User: The target is Chromosome 8 open reading frame 82, from Euteleostomi.

Target sequence: RTAVEVSIFFLPRPDKQFLVFFFKHLRRNETGRYQDDFPYVSLCGHERNFIRCDDRPIVFTHLLPEEHGGRTLLSYCGGGDKLTVTFEAEKLVMFPENGRVYHPAPAQCGGVGLVKSSLAFELSACFEYSSGSKDSHPTHFLWAGQRYALTNELIRLLV

Starting binder: MKKILEKVKKFARLFKIFKEVKQPLDIIIDDDGYRITLKEENGKLILVLRKDPNDKEEILFEFE

Here is the predicted structure of the unmutated complex.
Amino acid sequence: RTAVEVSIFFLPRPDKQFLVFFFKHLRRNETGRYQDDFPYVSLCGHERNFIRCDDRPIVFTHLLPEEHGGRTLLSYCGGGDKLTVTFEAEKLVMFPENGRVYHPAPAQCGGVGLVKSSLAFELSACFEYSSGSKDSHPTHFLWAGQRYALTNELIRLLV
Amino acid sequence: MKKILEKVKKFARLFKIFKEVKQPLDIIIDDDGYRITLKEENGKLILVLRKDPNDKEEILFEFE
């Protein structure tokens, strides 16, 4: 038996092309393999990459600024402008008990993604609550001069 | 071994992202005739190669 120690932090980091490919091929695991424990798979040619994590495989990391009449986008999983969804402020969900924030994600990837903690903290200043109650889900989101009534439709998928 | 390391290092950025959001991430890379499991334990990335269909595991690497 052979054990080799390699630091992952010293590996080259330019493989954004694979990362984009991986997430574009990510979908629910319907292969019959590892299906009880690995809910998602990315199909990369003959290679099947099964993943699991504690929450959602889609992690929103950045808001991309509006450009030339474009919509605000959420970038996910380190994909820059290659892995994005339209920011839908009214569909944000925040759970008061842990501060986690969620947003719609591609349907083939479970339909819901987790907003990274640092971004969720920045957005939390924009949530509006019923008078005097921060122990419940927020009711509105204040964004870009607009007041959005939160639909909370994603809560059903998260509980 | 070098082929296995090449497969592993393309996932490095993914593990970094999931570490930043404090979500333990496990990956099984399954490609005809072998299975590579990547998992994070105690702040280290562990790579396990399994060539045996009877689910015997070999720990090949530990990463920081």

Reply: Every structure and binding outcome here is a computed prediction, not a measurement.

User: What happens on changing binder Arg35 to Met?

Reply: Arg35, on strand 2, only grazes target Tyr34. The candidate ties with the starting design in silico, so the start remains the current lead. Methionine finds no lasting partner, suggesting that this position contributes little.

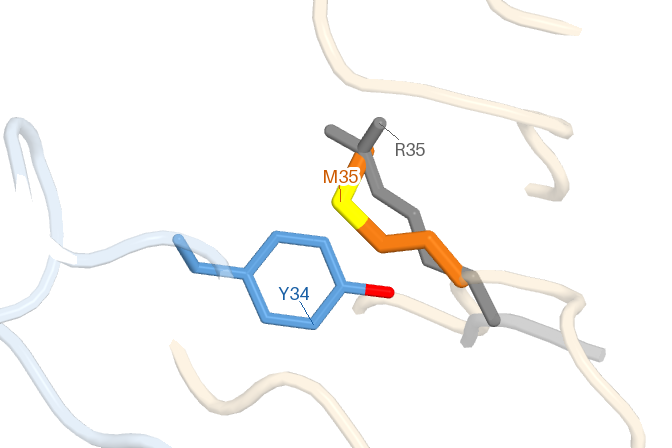
Arg35 to Met beside target Tyr34, with the old side chain gray, the new one orange and target residues blue. In every panel, a dashed line is a polar contact in that particular model; some don't hold up in repeat predictions, and the text doesn't count them.

User: What about Leu25 to Ile, Arg35 to Lys and Leu45 to Ala together?

Reply: Leu25, on strand 1, brushes target residues 51 to 53, Arg35 grazes target Tyr34, and Leu45, on strand 3, meets target Ile8. This candidate underperforms in silico. In a shifted pose, Ile25 reaches target Cys53, but Ala45 loses contact and Lys35 approaches target Arg33. Lost packing and charge repulsion may both contribute.

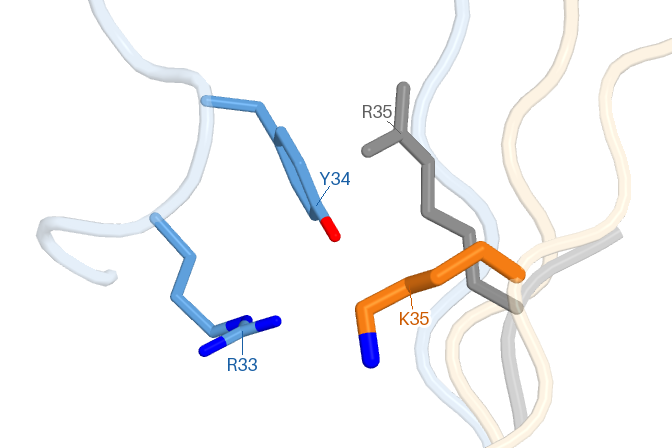
Arg35 to Lys, with target Arg33 and Tyr34.

User: And Leu25 to Lys?

Reply: Leucine lightly touches target Ile51, Arg52 and Cys53. The mutation is expected to hurt. Lysine forms a salt bridge with target Asp54, but the pose moves and helix contacts rearrange, perhaps costing more than the bridge provides.

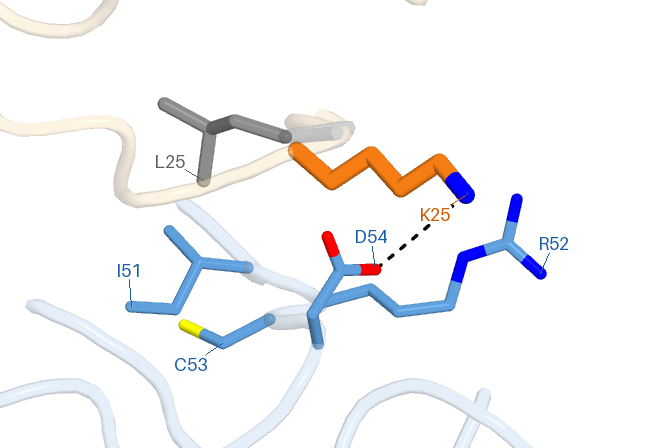
Leu25 to Lys, with target Ile51, Arg52, Cys53 and Asp54.

User: How does Leu14 to Pro fare?

Reply: Leu14 sits in the helix against target Phe23. The candidate underperforms badly in silico, with no reliable pose. Proline lacks the backbone hydrogen bond donor a helix needs and probably distorts it.

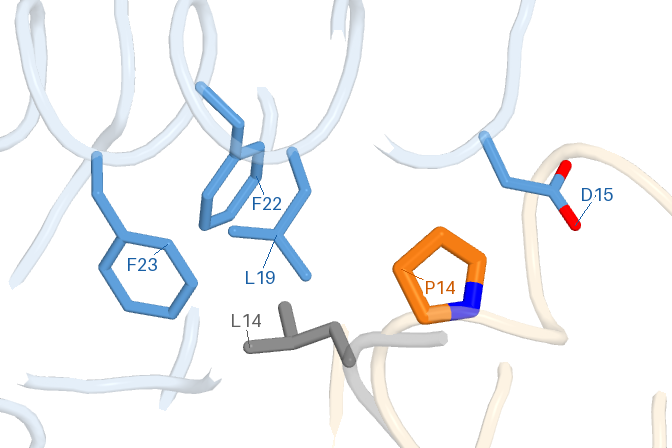
Leu14 to Pro, with target Asp15, Leu19, Phe22 and Phe23.

User: What does Phe11 to Val do?

Reply: This helix residue contacts target Phe18, Phe22 and Asn49. Valine outperforms it in silico, and the candidate becomes the current lead. Val11 hardly reaches the target, but the binder shifts, bringing its Leu14 against target Phe18. Removing the rigid ring may let the helix settle better.

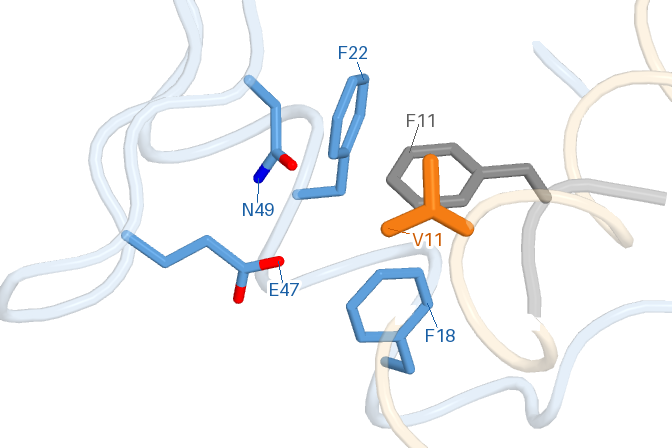
Phe11 to Val, with target Phe18, Phe22, Glu47 and Asn49.

User: What about Phe18 to Asn, Asp26 to Tyr and Asp31 to Tyr?

Reply: Binder Phe18, in the helix, rests on target Phe23, Cys53 and Pro57. On strand 1, Asp26 forms a salt bridge with target Arg52, and Asp31 skims target His46 and Glu47. The combination is expected to hurt severely. No dependable pose emerges, possibly because a hydrophobic anchor and a charge pair disappear together.

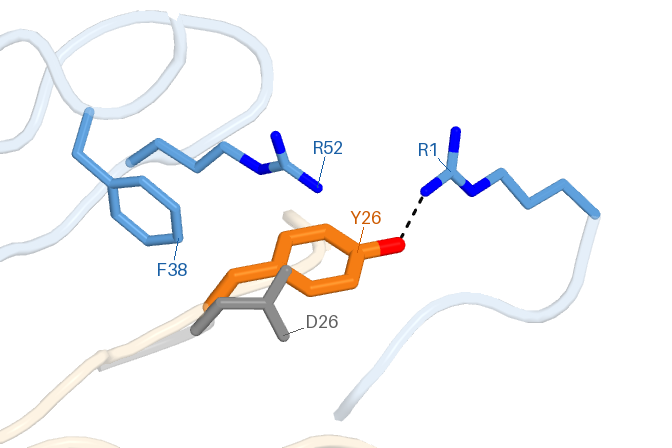
Asp26 to Tyr, with target Arg1, Phe38 and Arg52.

User: And Val11 to Phe, Phe18 to Tyr, Leu25 to Ala and Ile28 to Val?

Reply: Val11 and Leu25 make only glancing contacts. Binder Phe18 occupies its hydrophobic patch, and Ile28, on strand 1, meets target Tyr34, Phe38 and Phe50. The predicted result is about level, so the current lead stays. Although the pose shifts, Val28 keeps those aromatic partners and Tyr18 hydrogen bonds to the backbone of target Pro57. Both plausibly preserve the necessary packing.

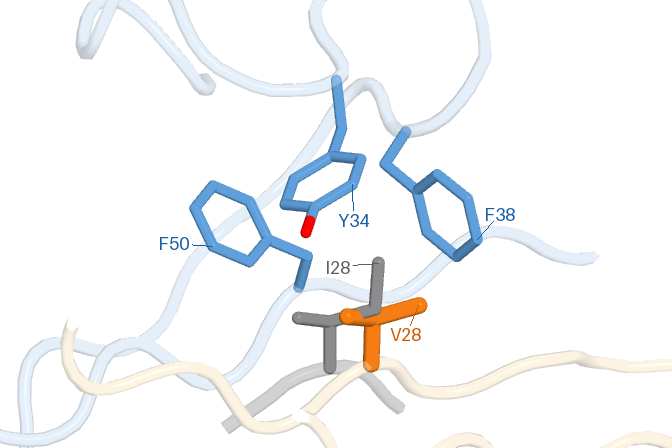
Ile28 to Val, with target Tyr34, Phe38 and Phe50.

User: What comes of Asp30 to Glu?

Reply: Asp30, on strand 1, forms salt bridges with target Arg33 and Arg48 and a hydrogen bond with target Tyr34. The mutation is expected to help and is carried forward. Glutamate keeps these interactions and also lies against Arg33, so its extra carbon may give a better reach into this basic patch.

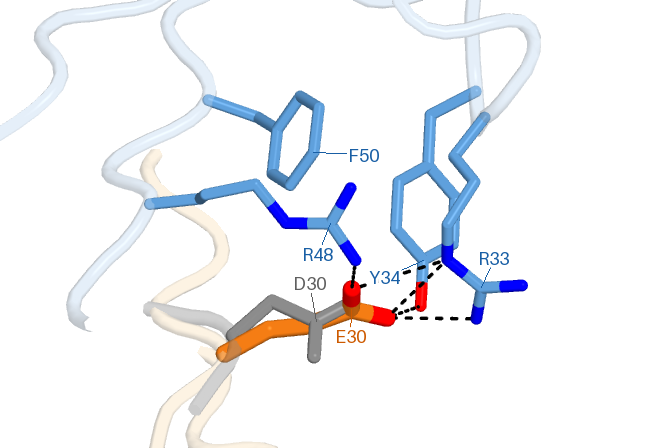
Asp30 to Glu, with target Arg33, Tyr34, Arg48 and Phe50.

User: And Asp26 to Glu?

Reply: Asp26 touches target Phe38 and pairs with target Arg52 through both charge and backbone. Little changes in silico, and the mutation is not kept. Glutamate makes the same contacts, so either length seems to fit.

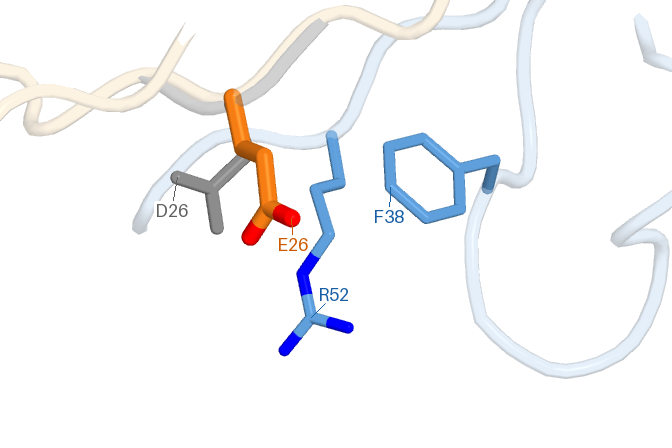
Asp26 to Glu, with target Phe38 and Arg52.

User: How about Leu47 to Ala?

Reply: Leu47, on strand 3, meets target Val4 through packing and backbone hydrogen bonding. The candidate roughly matches the current lead in silico without replacing it. Alanine loses contact, but binder Leu60 and Glu62 move against the same target strand, which may compensate.

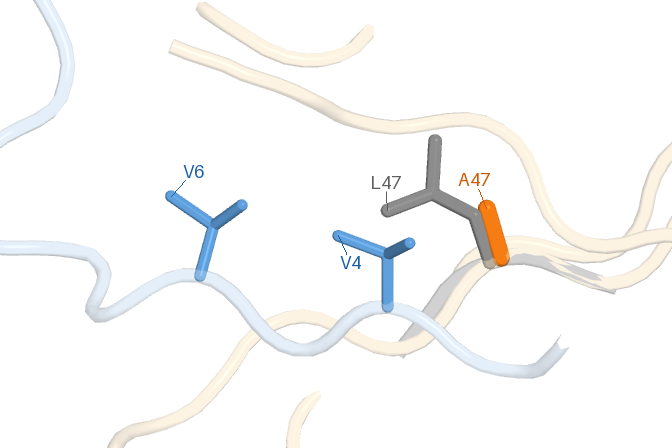
Leu47 to Ala, with target Val4 and Val6.

User: What about Phe18 to Gln, Leu25 to Tyr and Ile29 to Asn?

Reply: Binder Phe18 contacts target Phe23, Cys53 and Pro57, Leu25 skims the neighboring target strand, and Ile29, on strand 1, touches target Glu47. This candidate underperforms by a wide margin in silico. The pose shifts, Gln18 loses contact, Tyr25 takes over its patch, and Asn29 hydrogen bonds to target Glu47 and Asn49. Losing the ring at 18 is a plausible cause, though not an isolated one.

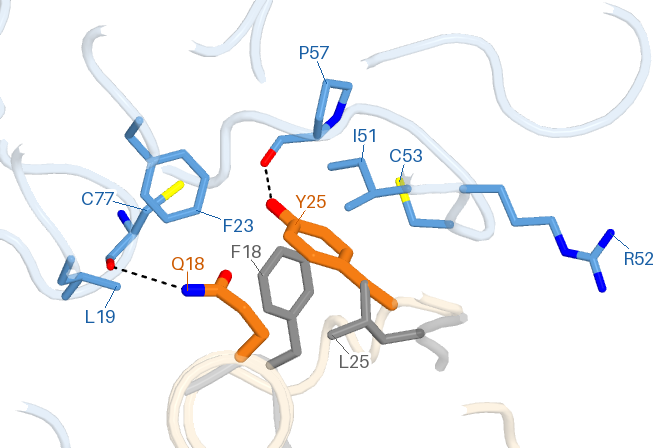
Leu25 to Tyr and Phe18 to Gln, with target Phe23, Ile51, Cys53 and Pro57.

User: And Ile17 to His, Ile27 to Leu and Glu30 to Val?

Reply: Ile17, in the helix, touches target Pro14 and Cys77. Ile27, on strand 1, meets target Ile51, and Glu30 bridges target Arg33 and Arg48. Together the mutations are expected to hurt. His17 and Leu27 find new neighbors, while Val30 keeps its backbone pairing but loses the salt bridges and the hydrogen bond to target Tyr34. That may explain part of the decline.

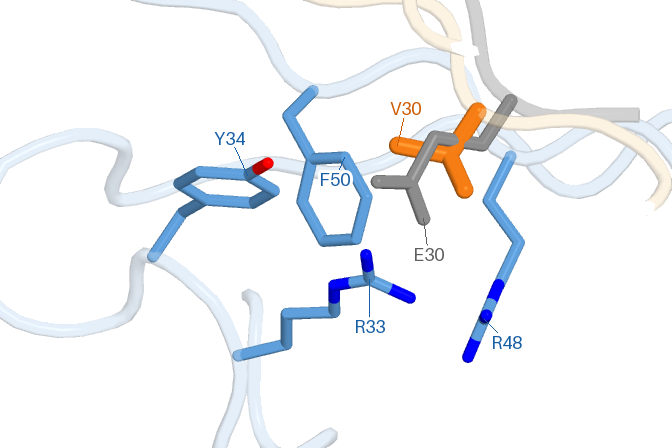
Glu30 to Val, with target Arg33, Tyr34, Arg48 and Phe50.

User: What does Glu64 to Asn do?

Reply: Glu64, at the binder's tail, has no stable target contact. The predicted effect is neutral, and the current lead stands. Asparagine is equally unattached, which probably explains the tie.

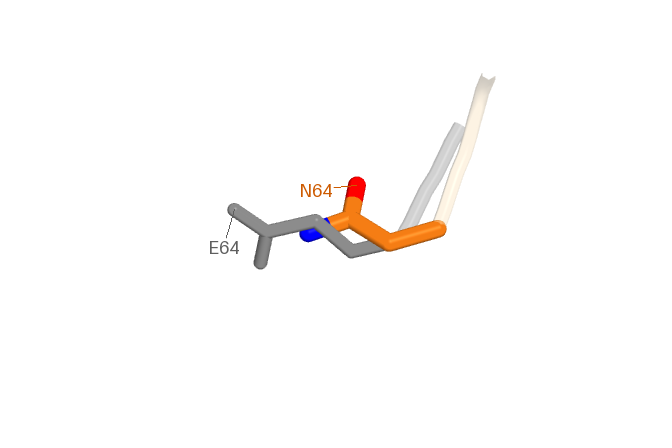
Glu64 to Asn, with no target residue near enough to draw.

User: What about Val21 to Ala, Pro24 to Gly, Leu60 to Ile and Phe61 to Leu?

Reply: Helix residue Val21 touches target Val59, and loop residue Pro24 meets target Asp54. On strand 4, Leu60 grazes target Arg1 and Val4, while Phe61 rests on that valine. The candidate outperforms the current lead in silico and replaces it. In the new pose, Ala21 also reaches target Leu114 and Lys116, and Gly24 adds hydrogen bonding to Asp54. Ile60 pairs with the backbone of target Val4, and Leu61 meets target Val6. Smaller residues and a freer loop may allow a closer fit, but the credit is shared.

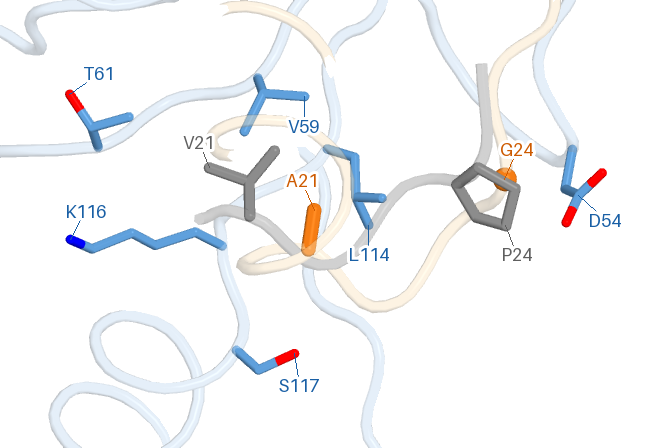
Val21 to Ala and Pro24 to Gly, with target Asp54, Val59, Leu114 and Lys116.

User: And Glu62 to Met?

Reply: Glu62, on strand 4, lies near the like charge of target Glu5. The candidate comes out about even in silico and is set aside. Methionine removes that repulsion and makes backbone hydrogen bonds with target Val6 and Ile8, so the contacts do not explain the tie.

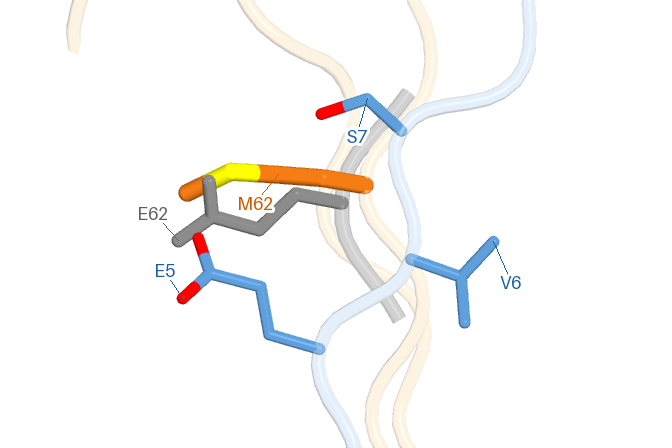
Glu62 to Met, with target Glu5, Val6 and Ser7.

User: How does Glu64 to Asn fare on this lead?

Reply: Glu64 now pairs with the backbone of target Ile8. The mutation is expected to make little difference, leaving the current lead in place. Asn64 bonds to target Glu5 and Val6 instead, apparently an even trade.

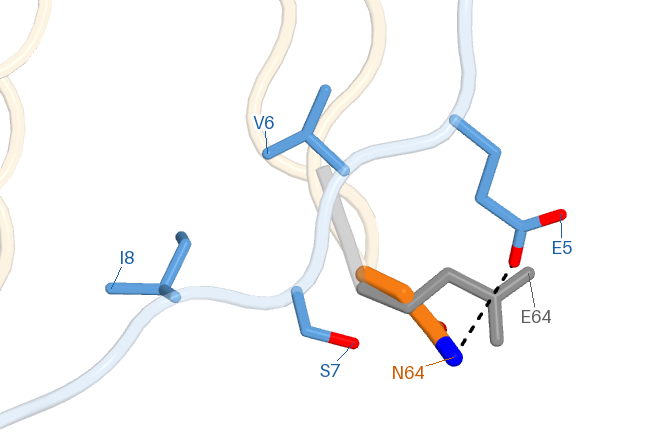
Glu64 to Asn, with target Glu5, Val6, Ser7 and Ile8.

User: What about Val11 to Arg, Asp26 to Glu and Glu64 to Asn?

Reply: Val11 touches target Phe18, Asp26 pairs with target Arg52, and Glu64 bonds to target Ile8. The trio is expected to help and becomes the current lead. Arg11 keeps its packing and adds a salt bridge with target Glu47 and a hydrogen bond to target Asn49. Glu26 retains its partners, and Asn64 bonds to target Ser7. The latter two mutations are neutral separately, hinting at a role for arginine's reach and charge, but no candidate tests it alone.

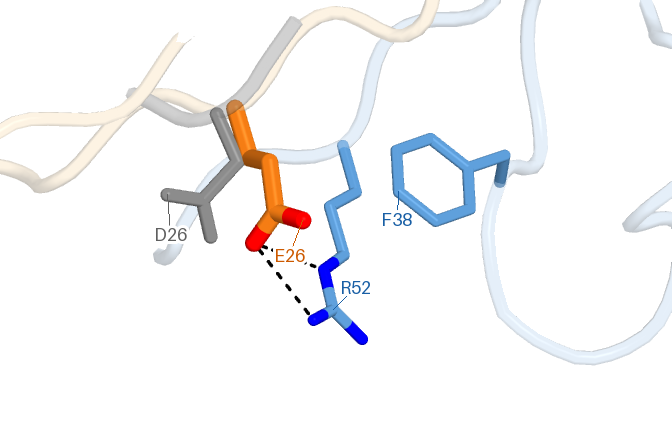
Asp26 to Glu, with target Phe38 and Arg52.

User: Which design is best overall, and what does this target want?

Reply: That last candidate is best, far outperforming the start in silico with a confidently predicted interface.

Its sequence is: MKKILEKVKKRARLFKIFKEAKQGLEIIIEDDGYRITLKEENGKLILVLRKDPNDKEEIILEFN

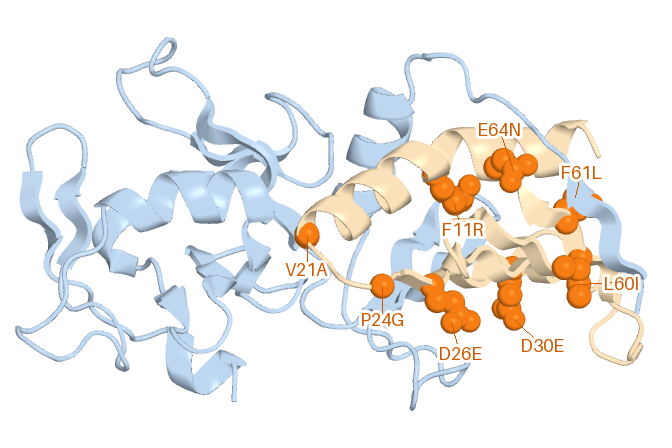
The final complex, with the target pale blue, the binder pale orange and side chains that differ from the start as orange spheres.

The predictions favor a binder strand whose positions 26, 28 and 30 pair with the backbone of target Arg52, Phe50 and Arg48. Either acid suits 26, a branched hydrophobic residue suits the aromatics around 28, and glutamate is preferred at 30.

In the helix, they favor hydrophobic residues at 14 and 17, an aromatic ring at 18, and valine or, in combination, arginine at 11. Ala21, Gly24, Ile60 and Leu61 are favored as a set, with strand 4 running along the target's first residues.

They disfavor proline at 14, lysine at 25, and combinations that remove the ring at 18 or the acids at 26 or 30. An added contact alone does not ensure better predicted binding, especially when the whole pose moves.